A binder for this site has to cover exposed nonpolar side chains on strands and a helix while also accommodating the charged and polar groups scattered among them. The target is a lipid/polyisoprenoid-binding YceI-like domain-containing protein from Cytophagales, and the binder is a 63-residue minibinder.

Target sequence: MKLKYLFLFVVIALWGCDEGQKSEPIRTGIYFDLVELLDQQAELLAKEKPSFTKMLTVNGETETISIELDSASQWKAQLALFYQADINKLGLETAYVTEEFPLGENQKKIIDEAKGQKATVRLIEYNYLNEQLTNIRILSRENNTVYEFDKELNLNFSFDAGMNRISSFSIIGNQDMLLKSDLSYSLKAVIGN

Starting binder: SIEDELLAAVKAVDGSDDFKITPLIINSKKFFLAHRDDTVYLLVKKGDDWEVYPVPPAFIPPD

Predicted complex (target, then binder):
Amino acid sequence: MKLKYLFLFVVIALWGCDEGQKSEPIRTGIYFDLVELLDQQAELLAKEKPSFTKMLTVNGETETISIELDSASQWKAQLALFYQADINKLGLETAYVTEEFPLGENQKKIIDEAKGQKATVRLIEYNYLNEQLTNIRILSRENNTVYEFDKELNLNFSFDAGMNRISSFSIIGNQDMLLKSDLSYSLKAVIGN
Amino acid sequence: SIEDELLAAVKAVDGSDDFKITPLIINSKKFFLAHRDDTVYLLVKKGDDWEVYPVPPAFIPPD
Repeated sequence: MKLKYLFLFVVIALWGCDEGQKSEPIRTGIYFDLVELLDQQAELLAKEKPSFTKMLTVNGETETISIELDSASQWKAQLALFYQADINKLGLETAYVTEEFPLGENQKKIIDEAKGQKATVRLIEYNYLNEQLTNIRILSRENNTVYEFDKELNLNFSFDAGMNRISSFSIIGNQDMLLKSDLSYSLKAVIGN
Repeated sequence: SIEDELLAAVKAVDGSDDFKITPLIINSKKFFLAHRDDTVYLLVKKGDDWEVYPVPPAFIPPD
């Protein structure tokens, strides 16, 4: 009887997951909660509806676009690569060493650095001034025998009315592929005035 | 068609051709994006071929 219950429960759970409800992946709580920060910022940006300008450069060619966004989900889509940098995932519980560096003049830096070579996110750096987060810098690398993709992500904050707000972000990517031309790109976004 | 050619190039890299194709103009140069959900590829013409590169979803231009 217990085995039949377990089998039936497993089948129902799998069926339920496919029936139109999305569940979040299981997240650990070991490292800085970047996803929660991004969720809070997306809601704030959806409420405030600030100006949003993107400058996209691909192999030296540049285009600038001004955009109006209406919803938190639209802001989350713009920040998708930062969400993908979350290290609070099963299998990464001990993959990073966290160190804090007091830098004087009310500045500090906290760094999560990958111990081994397997993890895609190599480093996350959190920069503070007067106990307020001012910048998050992320380095990632994905490689195999065929390609190497390197990214540097920056998320910048301004402090206003007692809270931090995303004021700009950038994504810089370099892609080296065997038997193909390299790709270099940057996306730089300014939010607000 | 150009769309069939682009989807074939994406399929060679991704394994699927279930993508939307959107033009992307940067400083008068024409590229294409192939996108489905959060998966986005940039397609760049090289001679007679299309080279396919994964890029962030933020590349997608507004409607």

Every verdict on binding here, like every structure, comes from computation rather than measurement. Each variant is made from the baseline, the best design so far, and compared with it.

## Variant 1: P56I and F59L

Following P56I and F59L, the binder is predicted to bind far more weakly, and both swaps are dropped. In the baseline, binder loop residue Pro56 rests on target Leu81, Ile171 and Tyr185, while Phe59 covers target Leu56, Val58 and Tyr185. The variant cannot be placed reliably. Both replacements are nonpolar, which suggests that ring shape or rigidity matters at one or both positions.

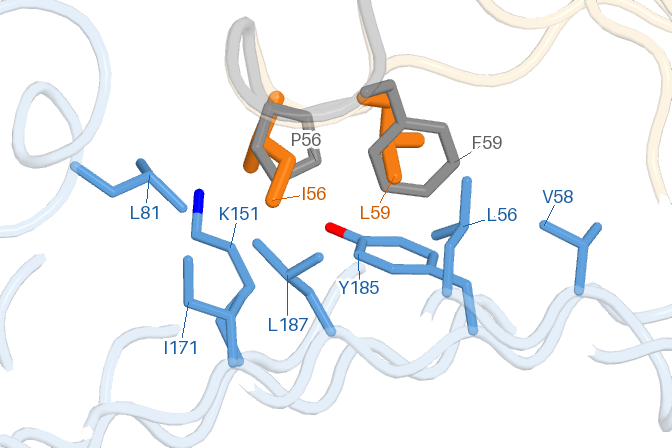
P56I and F59L near target Leu56, Leu81 and Tyr185, with old side chains gray, new ones orange and target residues blue. In every panel, a dashed line is a polar contact in that particular model; some don't hold up in repeat predictions, and the text doesn't count them.

## Variant 2: E51Q

E51Q has essentially no effect on predicted binding, so the baseline stands. On the binder's fourth strand, glutamine keeps glutamate's contact with target Lys180 and adds a hydrogen bond to the backbone of target Ser181. The negative charge appears dispensable.

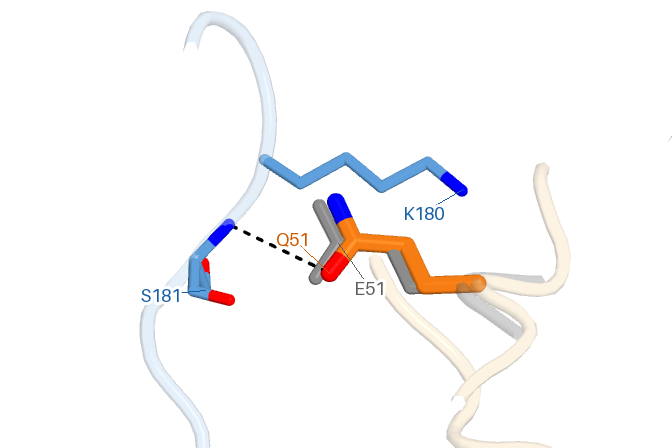
E51Q beside target Lys180 and Ser181.

## Variant 3: E51R and V55N

With E51R and V55N, the modelled binder is likely much looser than the baseline, and neither swap is kept. Binder Glu51 lies against target Lys180 and loop residue Val55 grazes target Gln175 and Leu183, but the variant has no dependable placement. A positive charge near lysine or an amide near leucine could be responsible.

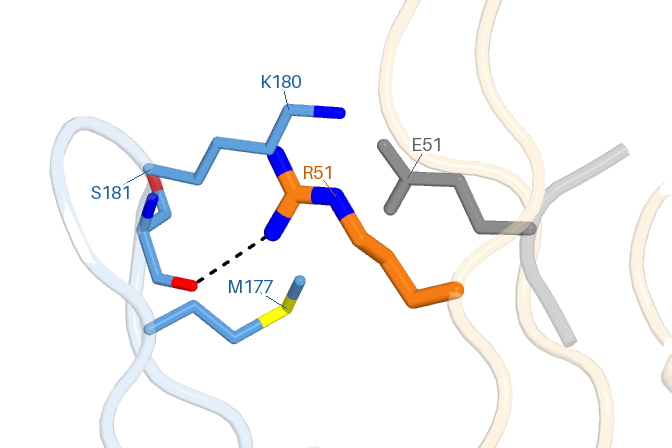
E51R with target Met177, Lys180 and Ser181.

## Variant 4: V13M and D49G

The computed outcome of V13M and D49G is a more stable complex, which becomes the baseline. Position 13, in the binder's first helix, only brushes target Lys180 before and after, and position 49, on the fourth strand, makes no lasting contact. Binder Glu51 gains a hydrogen bond to target Ser181, but the swapped residues' own contacts do not explain the improvement.

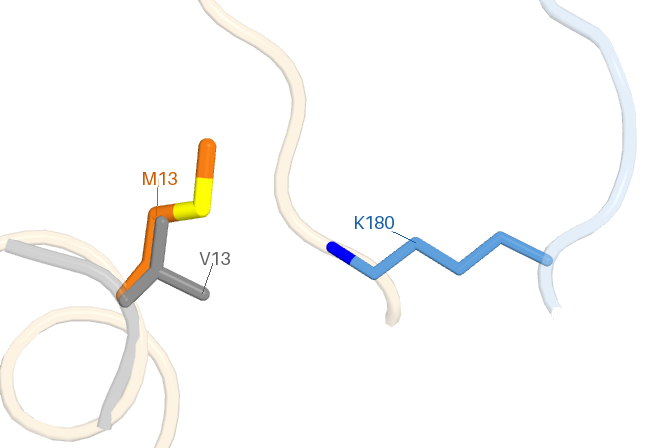
V13M near target Lys180.

## Variant 5: E51R and V52E

One would expect the E51R and V52E variant to bind more weakly than the baseline, which stays. Binder Arg51 trades contacts with target Lys180 and Ser181 for packing against Met177 and a salt bridge with Asp182. Binder position 52 loses its backbone hydrogen bond to target Lys180, the binder shifts, and its Lys46, Tyr53 and Pro54 lose their original hydrogen bonds too. The new contacts apparently cannot replace that network.

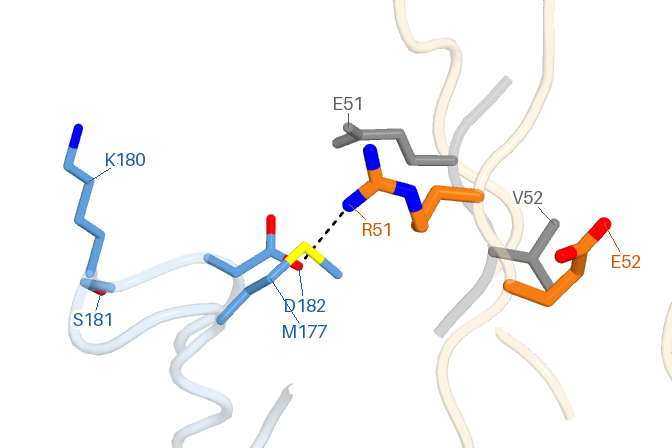
E51R and V52E with target Met177, Lys180, Ser181 and Asp182.

## Variant 6: P61D

Following P61D, the binder is predicted to bind more strongly, and the swap is carried forward. Binder loop residue Pro61 has no regular partner, whereas aspartate forms a salt bridge with target Lys54. Nearby, binder Ala58 gains contact with target Gln78, and both Ala58 and Phe59 reach target Leu187, though Pro62 leaves target Ile65. The new charge pair plausibly helps seat the loop.

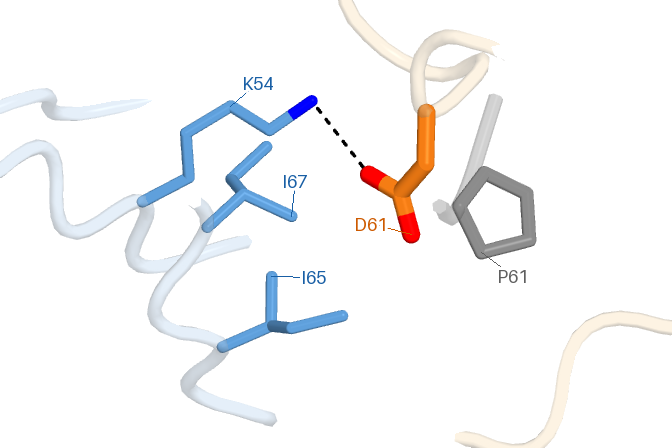
P61D with target Lys54, Ile65 and Ile67.

## Variant 7: I26L and P57L

Together, I26L and P57L improve predicted binding and enter the baseline. On the binder's first strand, Leu26 retains target Leu56, Val58, Glu61 and Glu63 but releases Thr62, whose backbone now hydrogen-bonds with that of binder Asn27. In the binder's loop, Leu57 reaches Ala77 as well as Ala80 on the target helix. Either the backbone pairing or the wider nonpolar coverage could account for the gain.

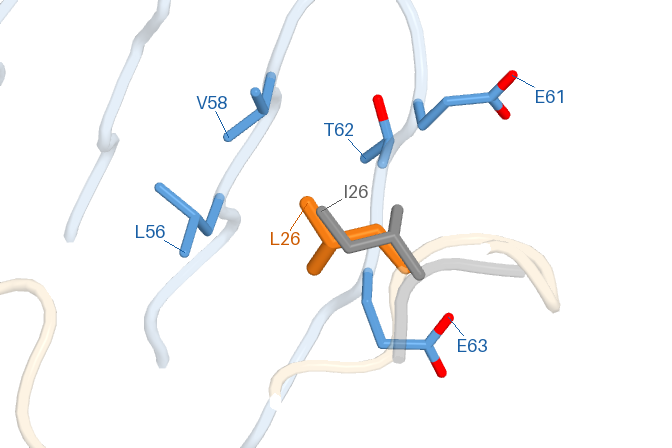
I26L among target Leu56, Val58, Glu61, Thr62 and Glu63.

## Variant 8: K29R

K29R likely leaves the modelled binder looser than the baseline and is discarded. Lys29, on the binder's second strand, lies against target Glu61, while arginine finds no stable partner. Binder Lys30 picks up a salt bridge with that glutamate, but binder Leu26 loses target Val58, Glu61 and Glu63. Preserving the charge seems insufficient to preserve the local fit.

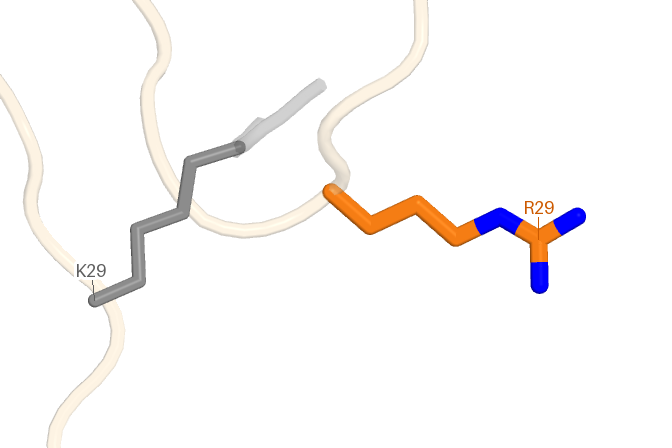
K29R with the old binder laid onto the new pose and no target residue close enough to draw.

## Variant 9: A12L and D38V

The predicted outcome of A12L and D38V is a complex of about the same stability, so neither is adopted. Binder helix position 12 and loop position 38 make no sustained target contact before or after, so the added nonpolar surface presumably has nothing on the target to cover.

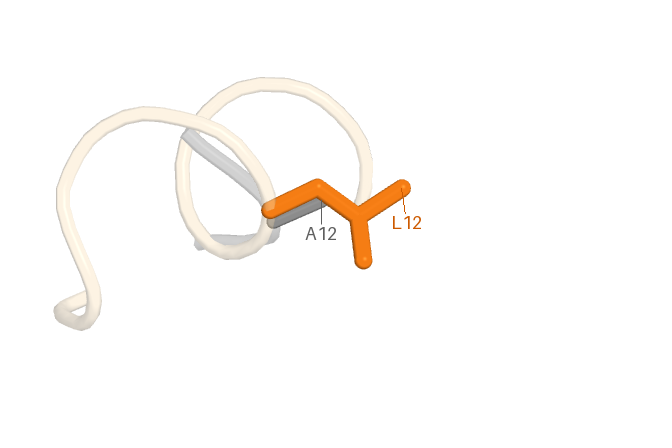
A12L, with no target residue near enough to show.

## Variant 10: N27R and K29I

One would expect the N27R and K29I variant to bind far more weakly, and the baseline is retained. Binder loop residue Asn27 hydrogen-bonds with target Glu61 and makes backbone hydrogen bonds with target Thr62 and Glu63. Arg27 keeps none of these, Ile29 loses lysine's contact with target Glu61, and binder Leu26 sheds much of its packing. A short amide may suit this strand better than a long cation, though the swaps are not separated.

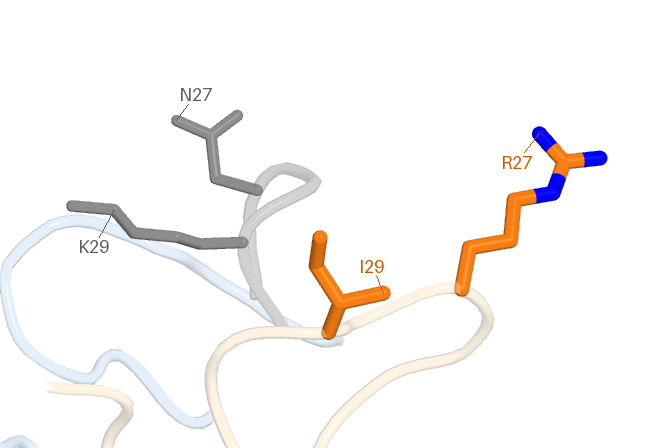
N27R and K29I with the old binder overlaid on the new pose and no target residue in drawing range.

## Variant 11: K29H and L57I

Following K29H and L57I, computed binding is much weaker, and both are set aside. The binder adopts a different pose, in which His29 makes a backbone hydrogen bond to target Glu63 instead of touching Glu61, and Ile57 loses target Ala77 and Ala80. Either the shorter reach of histidine or isoleucine's branching next to the backbone might disturb the fit.

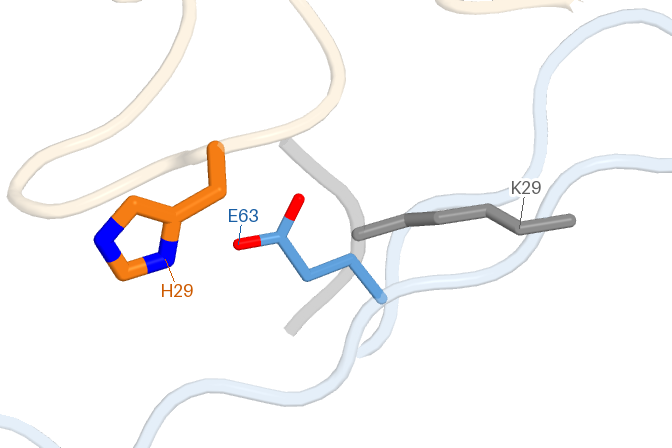
K29H near target Glu63, with the old binder laid onto the new pose.

## Variant 12: F59I and D61M

F59I with D61M greatly weakens predicted binding, leaving the baseline in place. Binder Ile59 still touches target Leu56 and Tyr185, but without an aromatic ring. Binder Met61 gives up the salt bridge with target Lys54 and the contact with Ile67, lying instead along target Leu56, Glu63, Thr64 and Ile65. That packing apparently fails to make up for the lost charge pair, the ring, or both.

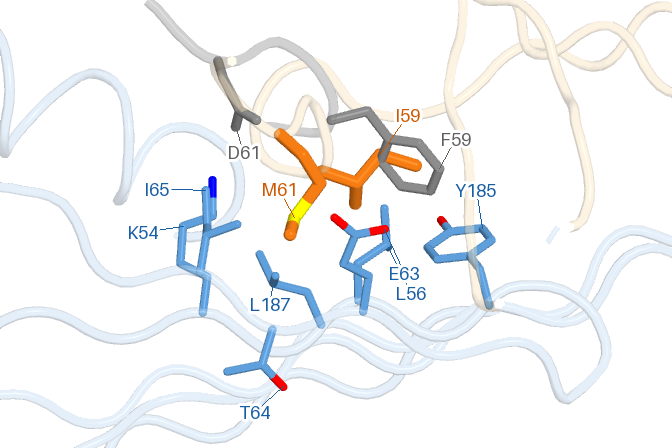
F59I and D61M near target Lys54, Leu56, Ile65 and Tyr185, with the old binder overlaid on the new pose.

## Variant 13: A58K

With A58K, the modelled binder is likely far looser, so alanine stays. Binder Ala58 makes a backbone hydrogen bond to target Lys54 and nestles against target Gln78. Lysine holds neither contact, and the binder docks differently. Its bulk, or its positive charge near the target's lysine, probably disfavors the original arrangement.

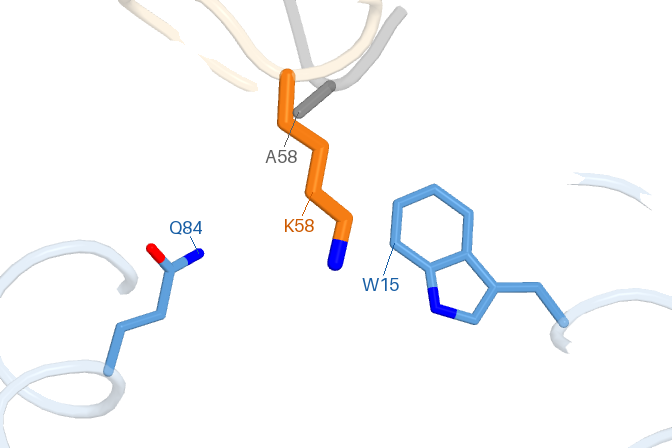
A58K with target Trp15 and Gln84, the old binder laid onto the new pose.

## Variant 14: E51D

The computed outcome of E51D is little change in stability, and the baseline keeps glutamate. The shorter binder Asp51 touches target Lys180 but loses the hydrogen bonds to target Ser181, and binder Lys46 loses its bond to that serine too. These particular bonds seem to contribute little on balance.

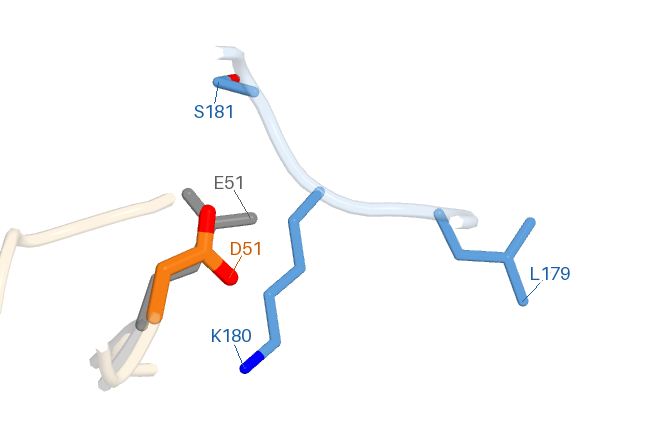
E51D beside target Leu179, Lys180 and Ser181.

## Variant 15: D38H and P54V

One would expect the D38H and P54V variant to bind about as tightly as the baseline, which stands. Binder position 38 remains unengaged. On the binder's fourth strand, Val54 loses proline's packing against target Phe149 and Gln175 but keeps the backbone hydrogen bond to Gln175, while binder Tyr53 gains target Met177. The backbone bond may matter more than the ring, or the new contact may compensate.

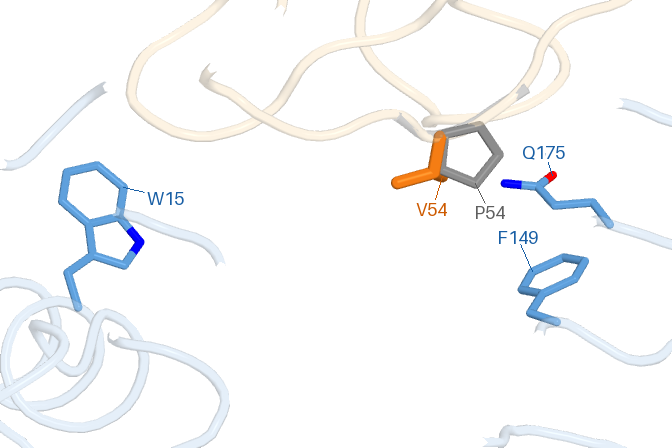
P54V with target Trp15, Phe149 and Gln175.

## Variant 16: Y53V and I60S

Following Y53V and I60S, the binder is predicted to bind far more weakly, and neither swap is kept. In the baseline, binder Tyr53 lies on target Leu183 and hydrogen-bonds to the backbone of Ser181, while binder loop residue Ile60 makes a backbone hydrogen bond to target Gln78. No trustworthy pose emerges for the variant. Valine lacks tyrosine's reach and hydroxyl, and serine lacks isoleucine's nonpolar bulk, so either could be the cause.

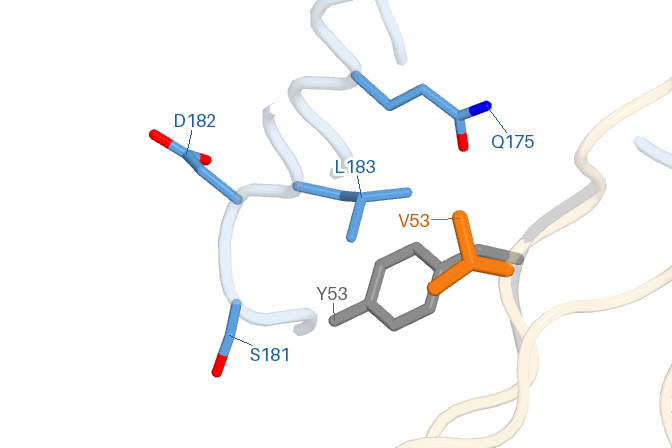
Y53V near target Gln175, Ser181, Asp182 and Leu183, with the variant laid onto the earlier design's pose.

## Variant 17: A12E and E51D

A12E with E51D has no appreciable effect on predicted binding, and the baseline is unchanged. Binder position 12 still has no target partner, and Asp51 again exchanges hydrogen bonds to target Ser181 for contact with Lys180, much as with E51D alone.

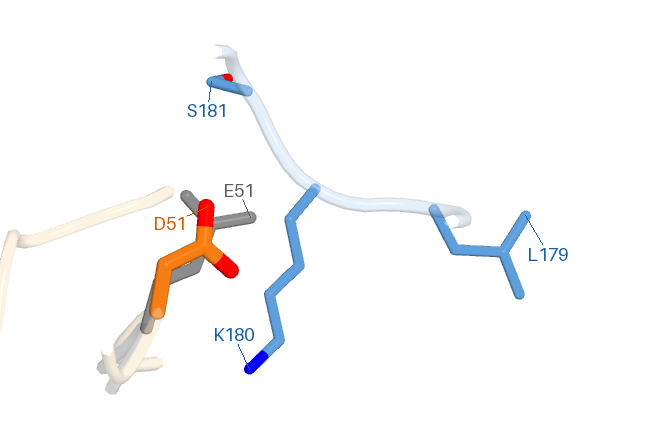
E51D in this variant, with target Leu179, Lys180 and Ser181.

## Variant 18: A12L and I60H

A12L and I60H likely make the modelled binder looser than the baseline and are not adopted. Binder Leu12 stays unengaged, and His60 keeps the backbone hydrogen bond to target Gln78. Elsewhere, binder Leu26 loses target Val58, Glu61 and Glu63. Since A12L is tolerated alongside D38V, histidine is the likelier cause, although its own contacts do not show why.

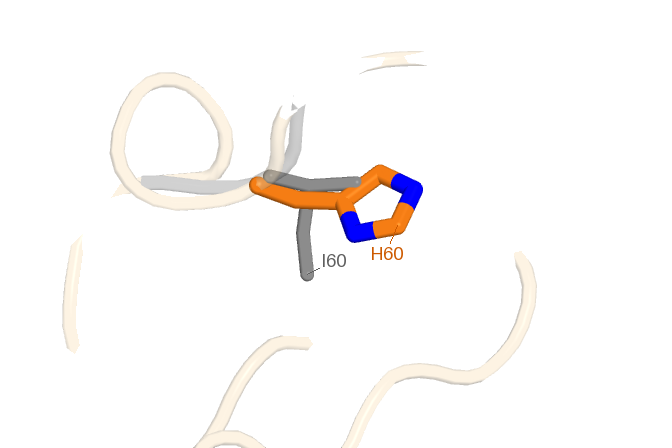
I60H, with no target residue close enough to draw.

## The resulting design and what the target favors

The best design is variant 7, which carries V13M, I26L, D49G, P57L and P61D and is predicted to bind far better than the starting binder.

Final binder: SIEDELLAAVKAMDGSDDFKITPLILNSKKFFLAHRDDTVYLLVKKGDGWEVYPVPLAFIDPD

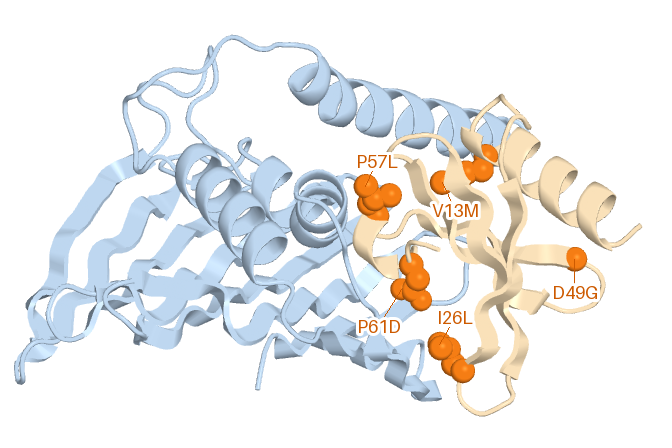
The whole final complex, with the target pale blue, the binder pale orange and side chains that differ from the start as orange spheres.

The predictions favor a closely fitted, mostly nonpolar binder loop: Pro56 against target Leu81, Ile171 and Tyr185, Leu57 on target Ala77 and Ala80, a small Ala58, and an aromatic Phe59 over target Leu56 and Tyr185, followed by Ile60. Binder Asp61, paired with target Lys54, is the only gain traced to a single swap.

Along target residues 56 to 63, they favor binder Leu26 for packing, Asn27 for hydrogen bonds and lysine at 29. Along target residues 175 to 183, they favor binder Tyr53 and the backbone hydrogen bonds at positions 52 and 54. Many of these preferences rest on paired swaps and remain tentative.

Binder positions 12 and 38 appear permissive, 51 accepts glutamate, glutamine or aspartate, and 54 accepts valine. The predictions argue against lysine at 58, arginine at 29 and, less certainly, arginine at 51. They also discourage assuming that a similar side chain will preserve a close fit, or that new contacts will repay the loss of an established pose.